The binder covered a patch of a CYTH domain-containing protein where an exposed helix lies beside a β-sheet, presenting nonpolar side chains among charged ones. It was a minibinder of 67 residues in three helices.

Target sequence: MSHLNVEFKARCHNLGQIRDILTIAYNANFHGLDHQIDTYFKPPNGRLKLREGNVENNLIYYERENKQGPKQSLVTLFDTQSANVRDLKEILTKSIGVLAVVDKIREIYFVDNVKFHLDQVKSLGNFVEVEALDKKGDIGREFLIRQCADFLKEFQIQEKDLISISYSNMLLELSKK

Starting binder sequence: SLEEELRRLFREYSEVSRRLREVGFRDDPELLRRYREIVREYHRYRERLAEELPGLSPIEIYRRVTR

Modelled complex:
Amino acid sequence: MSHLNVEFKARCHNLGQIRDILTIAYNANFHGLDHQIDTYFKPPNGRLKLREGNVENNLIYYERENKQGPKQSLVTLFDTQSANVRDLKEILTKSIGVLAVVDKIREIYFVDNVKFHLDQVKSLGNFVEVEALDKKGDIGREFLIRQCADFLKEFQIQEKDLISISYSNMLLELSKK
Amino acid sequence: SLEEELRRLFREYSEVSRRLREVGFRDDPELLRRYREIVREYHRYRERLAEELPGLSPIEIYRRVTR
Repeated sequence: MSHLNVEFKARCHNLGQIRDILTIAYNANFHGLDHQIDTYFKPPNGRLKLREGNVENNLIYYERENKQGPKQSLVTLFDTQSANVRDLKEILTKSIGVLAVVDKIREIYFVDNVKFHLDQVKSLGNFVEVEALDKKGDIGREFLIRQCADFLKEFQIQEKDLISISYSNMLLELSKK
Repeated sequence: SLEEELRRLFREYSEVSRRLREVGFRDDPELLRRYREIVREYHRYRERLAEELPGLSPIEIYRRVTR
């Protein structure tokens, strides 16, 4: 089942302000705090990562479609909560190699159909991600775009802070210095 | 006043929120419970204030309380 979503990611120097707006102004549903170690591998197709978290634990495969907003992704999840993750990680590391390791602390909030990530990413700094979702197909792309634009304004996020690349790509860019 | 109570609850929320980030939510379930209770109380008082001052939105009340 495909989902229409509109999203943005931005650098953020004051996660506290955004947290207060979400919690106190919007009465956002605090879903949880997750320390996520995402190990990205080098598969021949798509993207593959192992997420080791205190909330989420999955082996995640996804394919990116054309770069347009909204972005479409095909995602396959394999729950690793009860698995021997050490051996799985070793097998994947040895067989297809590690591309990057993203170490972050993620706060997760919801306001209706909008999901928020407040991320503190080791070596990269702080970010906010906002994802407006149309799970049932009854909202529409134009409204999702407006939702994101409204939150950009509310959070006082400027165009220069908007980010179009993944954390793993940011880390790869740092290592090329 | 209701506004004074909201300011007090916001200060308590801010302190508990800071402590939760420092210790991690998974390590202190009692602190998480207190956090959720403070947020719930804040919105209870906010709803009462909105009834007394019709037309104030949640974001407008937030801005008054945090100024």

At the start, binder F10, Y13, Y42, H43 and Y62 surrounded I24 of the target helix, while binder R21 and F25 reached the sheet around target F30, L33 and E107. All structures and binding outcomes here are predictions about the interface, with no experiment behind them. Every mutant carried swaps in the binder and was built from, and compared with, the best design so far.

D27->E + P58->K changed a loop residue with no lasting target contact and a helix 3 proline that grazed target A25. The mutant ranked better, and both swaps were kept. Neither new side chain added a contact, and binder I59 left target A25, so the contacts did not explain the gain.

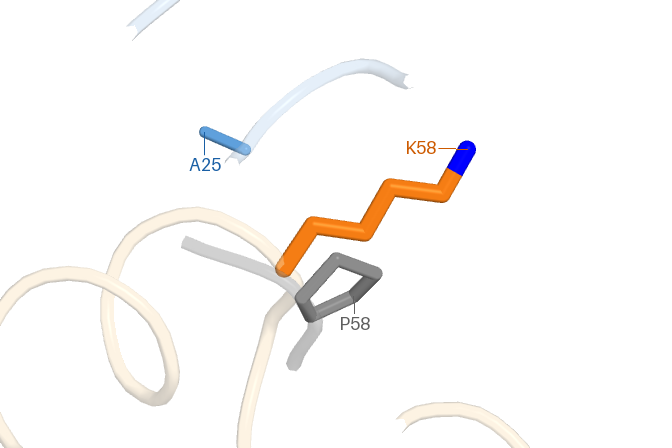
P58->K beside target A25, with the old side chain in gray, the new one in orange and the target in blue. Throughout, dashed lines are the polar contacts of just the one model drawn; the text goes by what most predictions agree on, which may be fewer bonds.

V16->A trimmed a helix 1 residue that had no stable contact with the target. Computed binding went up, and the swap was carried forward. The alanine also stayed clear of the target, but binder K58 now rested against target A25. A smaller side chain may have let the helices settle differently.

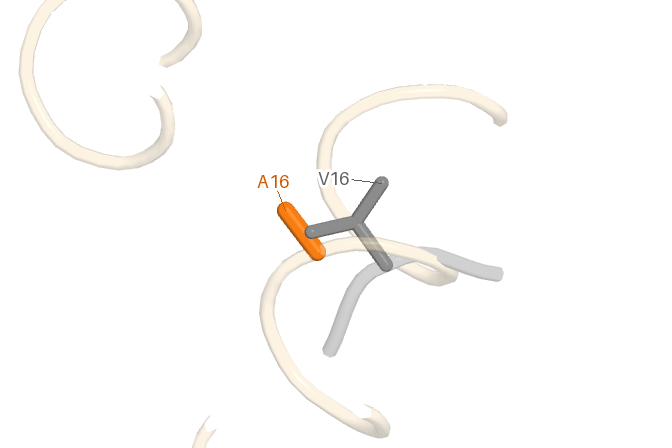
V16->A, with no target residue near enough to draw.

V39->I enlarged a helix 2 residue lying against target T23. This mutant ranked worse. Isoleucine kept that contact and binder H43 gained a hydrogen bond to the backbone of target I24, but binder F25 and K58 parted from target L33 and A25, respectively. The extra carbon may have nudged the binder out of register.

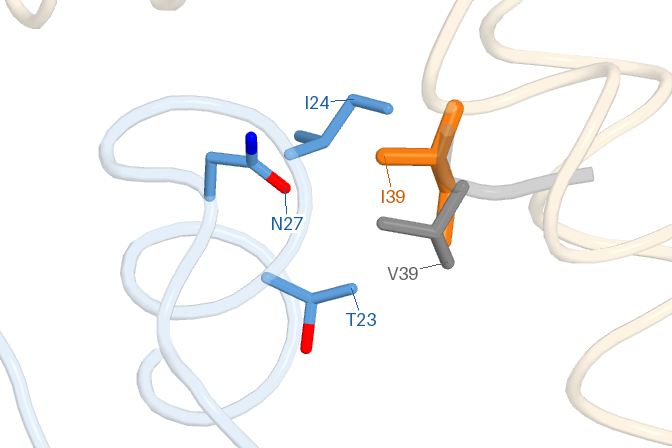
V39->I with target T23, I24 and N27.

Y42->I replaced a helix 2 ring that leaned on target I24. Computed binding fell sharply. Isoleucine still reached that residue, but binder Y13, H43 and Y62 no longer packed against it, and new hydrogen bonds elsewhere did not compensate. The tyrosine probably organized the cluster around target I24.

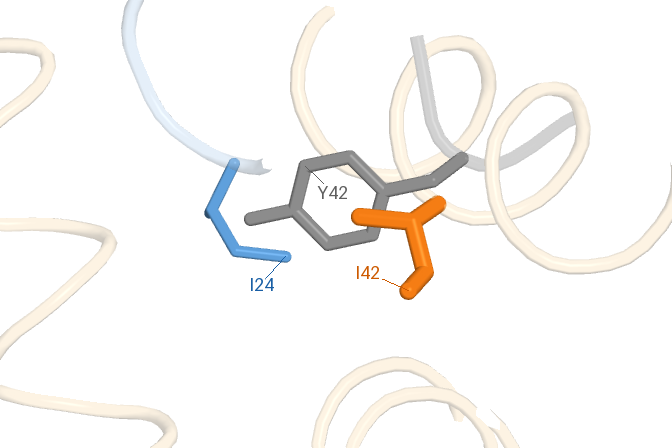
Y42->I next to target I24.

In S17->A + L32->F, the helix 1 serine had brushed target R19 and the helix 2 leucine had sat against target F30. The calculation disfavored the pair. Neither replacement held a target contact, and binder K58 left target A25. Lost nonpolar packing was a plausible cause, though neither swap was tested alone.

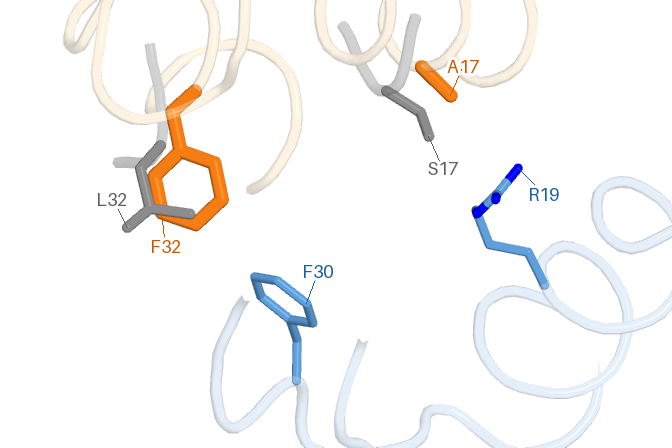
S17->A + L32->F with target R19 and F30.

R26->K + K58->E altered a loop arginine lying on target N54 and the lysine against target A25. By the model, this mutant was far less likely to bind. Binder K26 only skimmed target N54, while E58 kept the contact with target A25. Either the looser loop contact or the charge reversal could have been responsible.

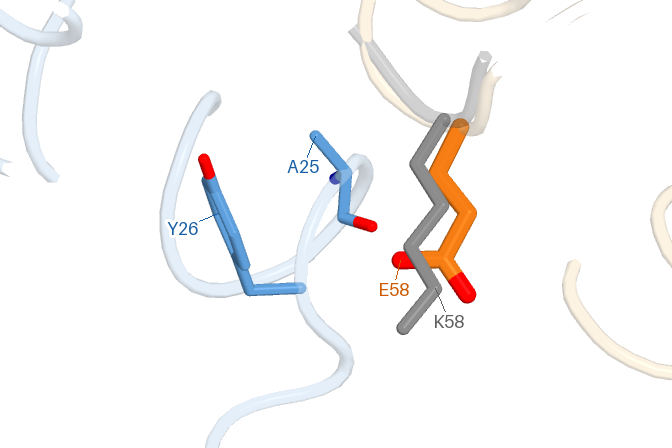
K58->E near target A25 and Y26.

Y13->W + R21->W changed two helix 1 residues. The tyrosine had hydrogen-bonded to target D20 and touched target T23 and I24. The arginine had lain near the like charge of target R19, with a salt bridge to target E107 and a hydrogen bond to target Y109. The mutant ranked far worse. It could not be placed reliably on the target, perhaps because one or both indoles were too bulky.

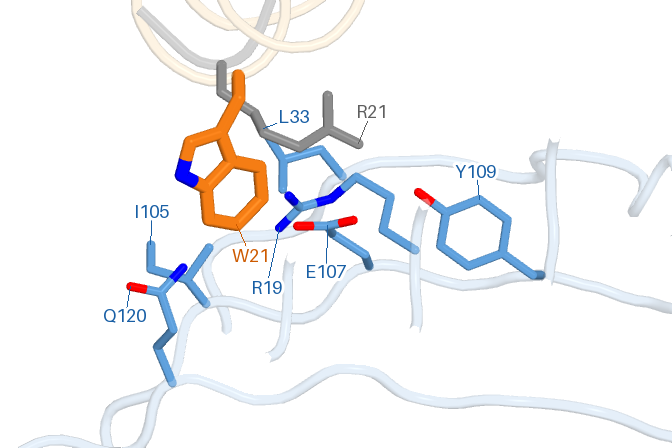
R21->W laid onto the earlier design's pose, among target R19, L33, E107 and Y109.

R46->Q removed a helix 2 charge at the fringe of target I24 and A25. Computed binding went down. Glutamine kept those faint contacts, but binder V39 left target T23, and the hydrogen bond from binder H43 moved from the backbone of target T23 to that of I24. The arginine may have helped position helix 2 indirectly.

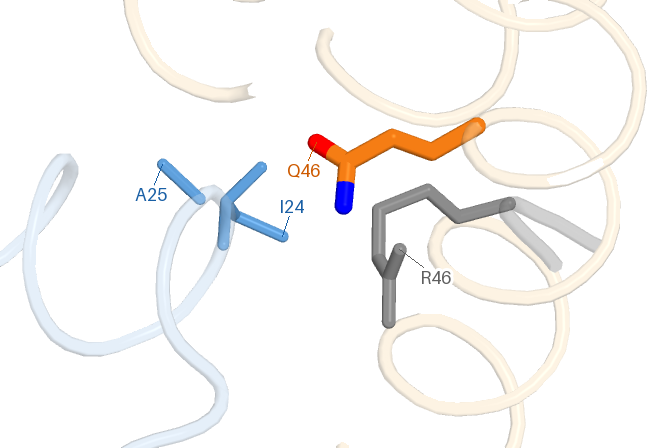
R46->Q beside target I24 and A25.

R46->W put a large ring in place of the same arginine, with its glancing contact to target I24 and A25. The calculation strongly disfavored it. Tryptophan made no persistent target contact. So small a change in contacts did not explain the size of the drop.

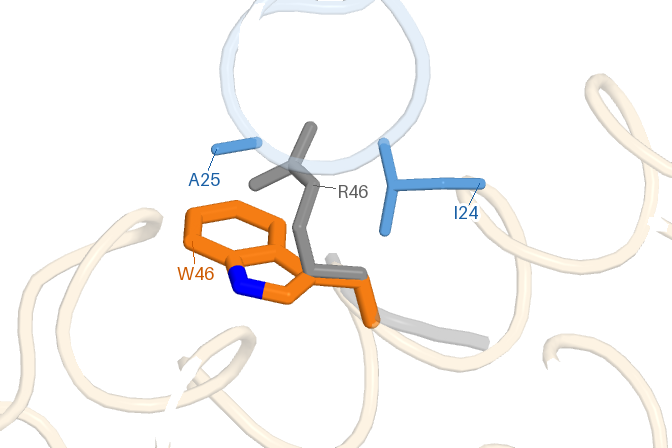
R46->W beside target I24 and A25.

F25->I + R46->E changed the loop phenylalanine resting on target F30 and L33, along with that peripheral arginine. The result ranked worse. Isoleucine touched target F30 and G32 but missed L33, glutamate only grazed target I24, and binder Y62 lost target A25. Poorer coverage of the sheet and loss of the arginine may both have contributed.

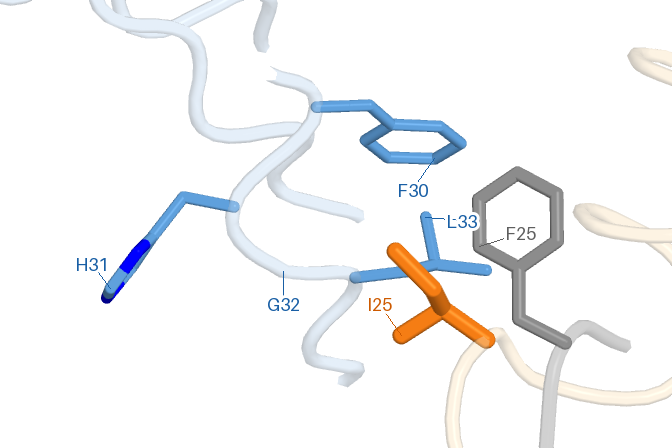
F25->I over target F30, H31, G32 and L33.

I59->Y + R63->M fell in helix 3, where the isoleucine met target I21 and the arginine by then had no regular target partner. The model rated this mutant less likely to bind. Tyrosine still met target I21 and methionine stayed unengaged, while binder K58 slipped off target A25. The contacts offered little further explanation.

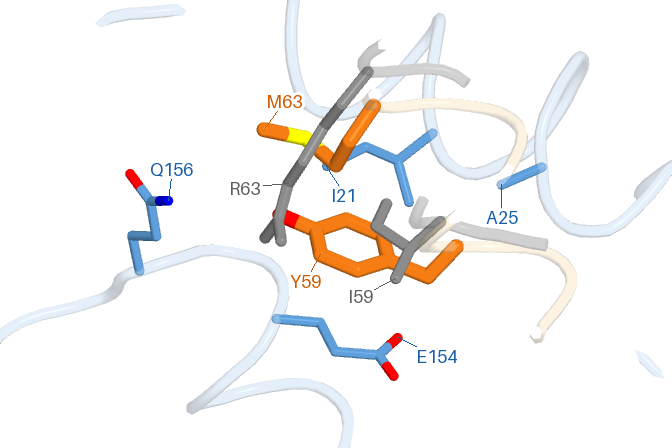
I59->Y + R63->M with target I21, A25, E154 and Q156.

Y35->E + Y62->A replaced a helix 2 tyrosine that brushed target T23 and a helix 3 tyrosine spanning target D20, I21, I24 and A25. Computed binding dropped steeply. Glutamate held no contact, alanine reached only target I24 and A25, and the binder shifted, gaining contacts on the sheet. Losing the broad ring at binder position 62 was a likely factor, though its effect was not isolated.

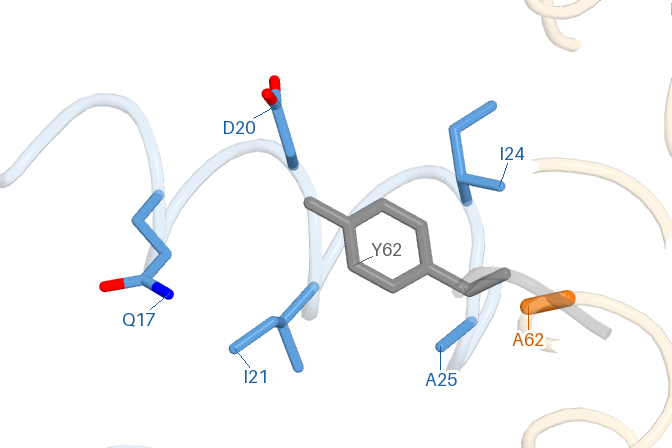
Y62->A facing target D20, I21, I24 and A25.

R26->D + Y35->L exchanged the arginine on target N54 and the tyrosine at the edge of target T23. It ranked far worse than the best design so far. Neither new residue stayed in touch with the target. Aspartate may have been too short or unsuitably charged, but the tyrosine could also have mattered.

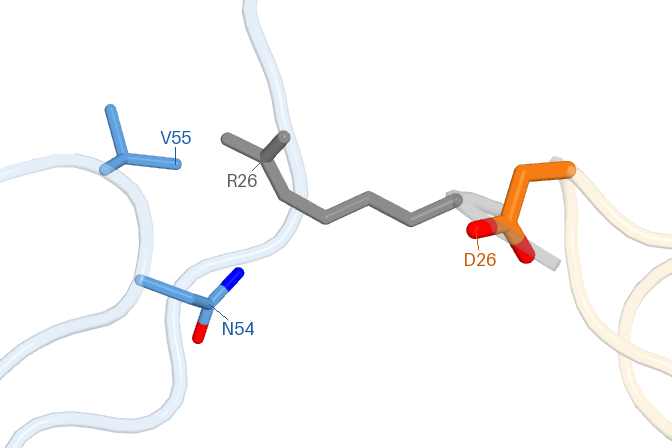
R26->D near target N54 and V55.

R26->L + Y42->R changed the residues lying against target N54 and I24, respectively. The pair was heavily disfavored by the calculation. No dependable bound arrangement emerged. A charge would plausibly be costly in the nonpolar cluster around target I24, although the loop swap may have shared the blame.

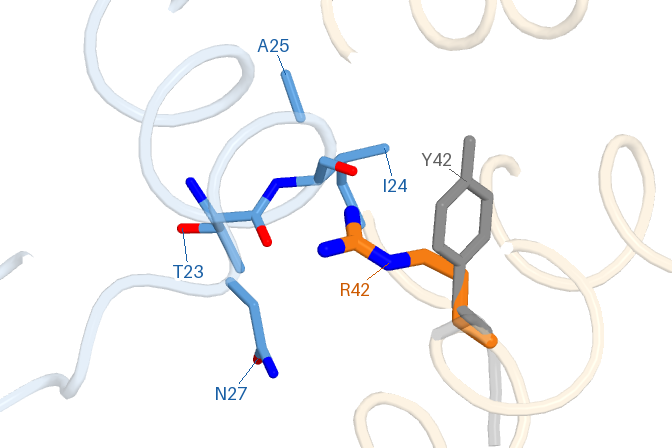
Y42->R laid onto the earlier design's pose, with target T23, I24, A25 and N27.

I59->A shortened the helix 3 side chain that contacted target I21. Binding became much less likely, by the model. Alanine still touched that residue and helix 3 gained hydrogen bonds to target E154 and D20, but binder F25 lost target L33, V39 lost target T23, and H43 lost its bond to that threonine's backbone. Helix 3 seemed to have drawn closer at the expense of the rest of the interface.

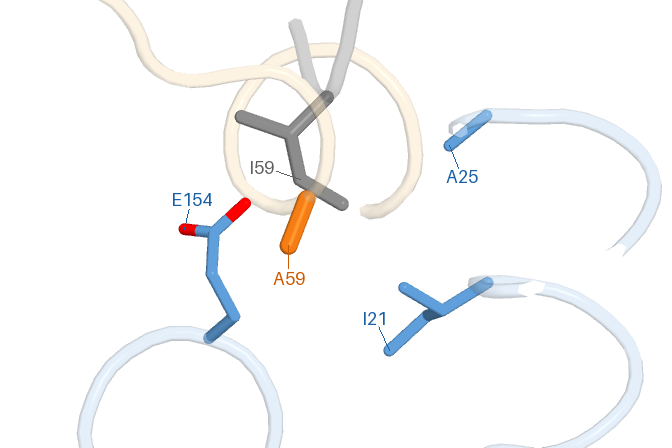
I59->A with target I21, A25 and E154.

Y42->E put an acid in place of the ring on target I24. Computed binding went far down, and the model found no convincing placement for the binder. Together with the isoleucine and arginine results, this suggested that the position needed a large, uncharged ring.

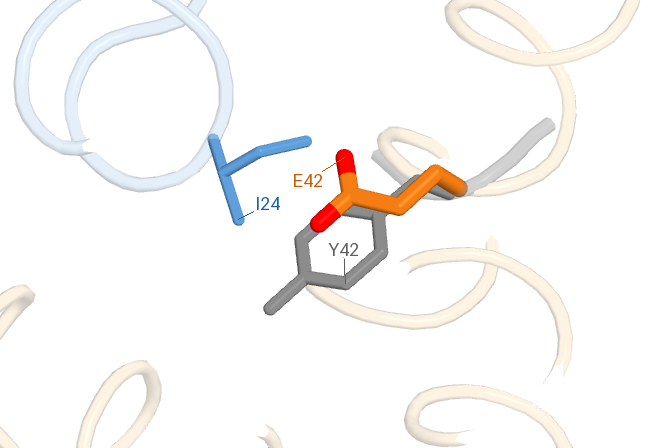
Y42->E laid onto the earlier design's pose, beside target I24.

R21->F + Y62->F replaced the arginine bridging to target E107 next to target R19, and the tyrosine stretched along the target helix. The mutant ranked better and became the best design so far. Binder F21 nestled against target R19, F30, L33 and E107, its backbone hydrogen-bonding to target Q120. Binder E22 gained a salt bridge to target R19, and F25 reached target H35 and I105. Binder F62 kept target D20, I24 and A25 but not I21, and K58 left target A25. Trading a repelled charge for a ring that covered the sheet was the likeliest explanation, though the swaps were not separated.

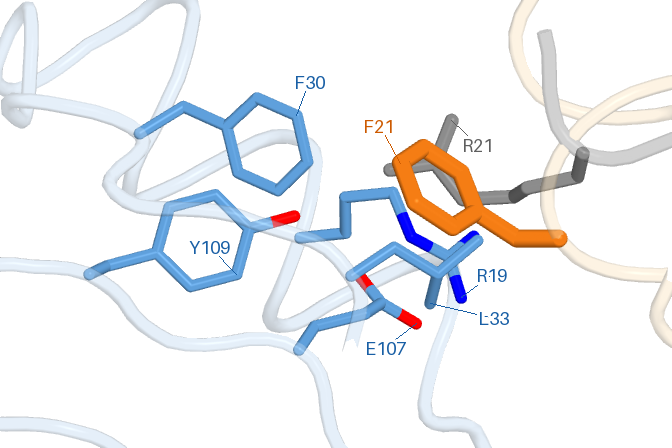
R21->F among target R19, F30, L33, E107 and Y109.

Y13->F + V39->I removed the hydroxyl from the tyrosine bonded to target D20 and enlarged the valine on target T23. The calculation disfavored this by a wide margin. Both residues kept their packing, but the hydrogen bond was gone. Since V39->I alone had cost less in an earlier design, the hydroxyl probably mattered.

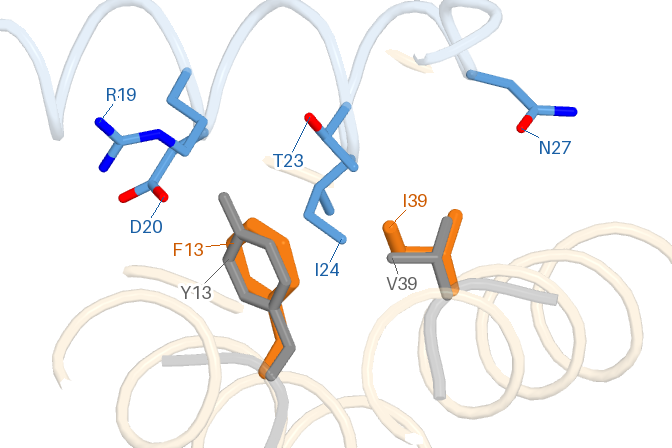
Y13->F + V39->I with target R19, D20, T23, I24 and N27.

The best design overall carried V16->A + R21->F + D27->E + P58->K + Y62->F. It ranked far better than the start, and its interface was predicted with confidence.

Final binder sequence: SLEEELRRLFREYSEASRRLFEVGFREDPELLRRYREIVREYHRYRERLAEELPGLSKIEIFRRVTR

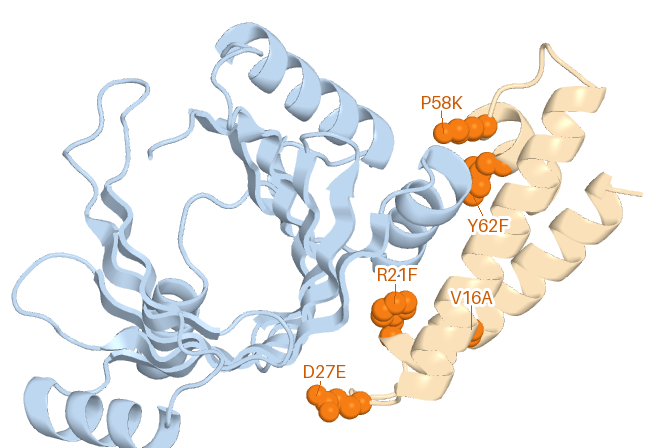
The whole final complex, with the target in pale blue, the binder in pale orange and the side chains that differ from the start as orange spheres.

The predictions favored a binder that enclosed target I24 with rings: F10, Y13, Y42, H43 and a phenylalanine or tyrosine at 62. Hydrogen bonds edged this cluster, from binder Y13 to target D20 and from binder H43 to target N27 and the T23 backbone. On the sheet, the favored design laid binder F21, F25, L32, Y35 and R36 over the patch around target F30 and L33, and met target R19 with an acid, binder E22.

Elsewhere in the binder, the calculation preferred alanine at 16, valine at 39, arginine at 46 and isoleucine at 59. Arginine at 26 also seemed worth keeping, though it was only changed in pairs. The changes it disfavored included removing the ring at 42, enlarging 39, shrinking 59 and placing tryptophans at both 13 and 21. Extra hydrogen bonds did not rescue predicted binding when packing around target T23 and I24 was lost.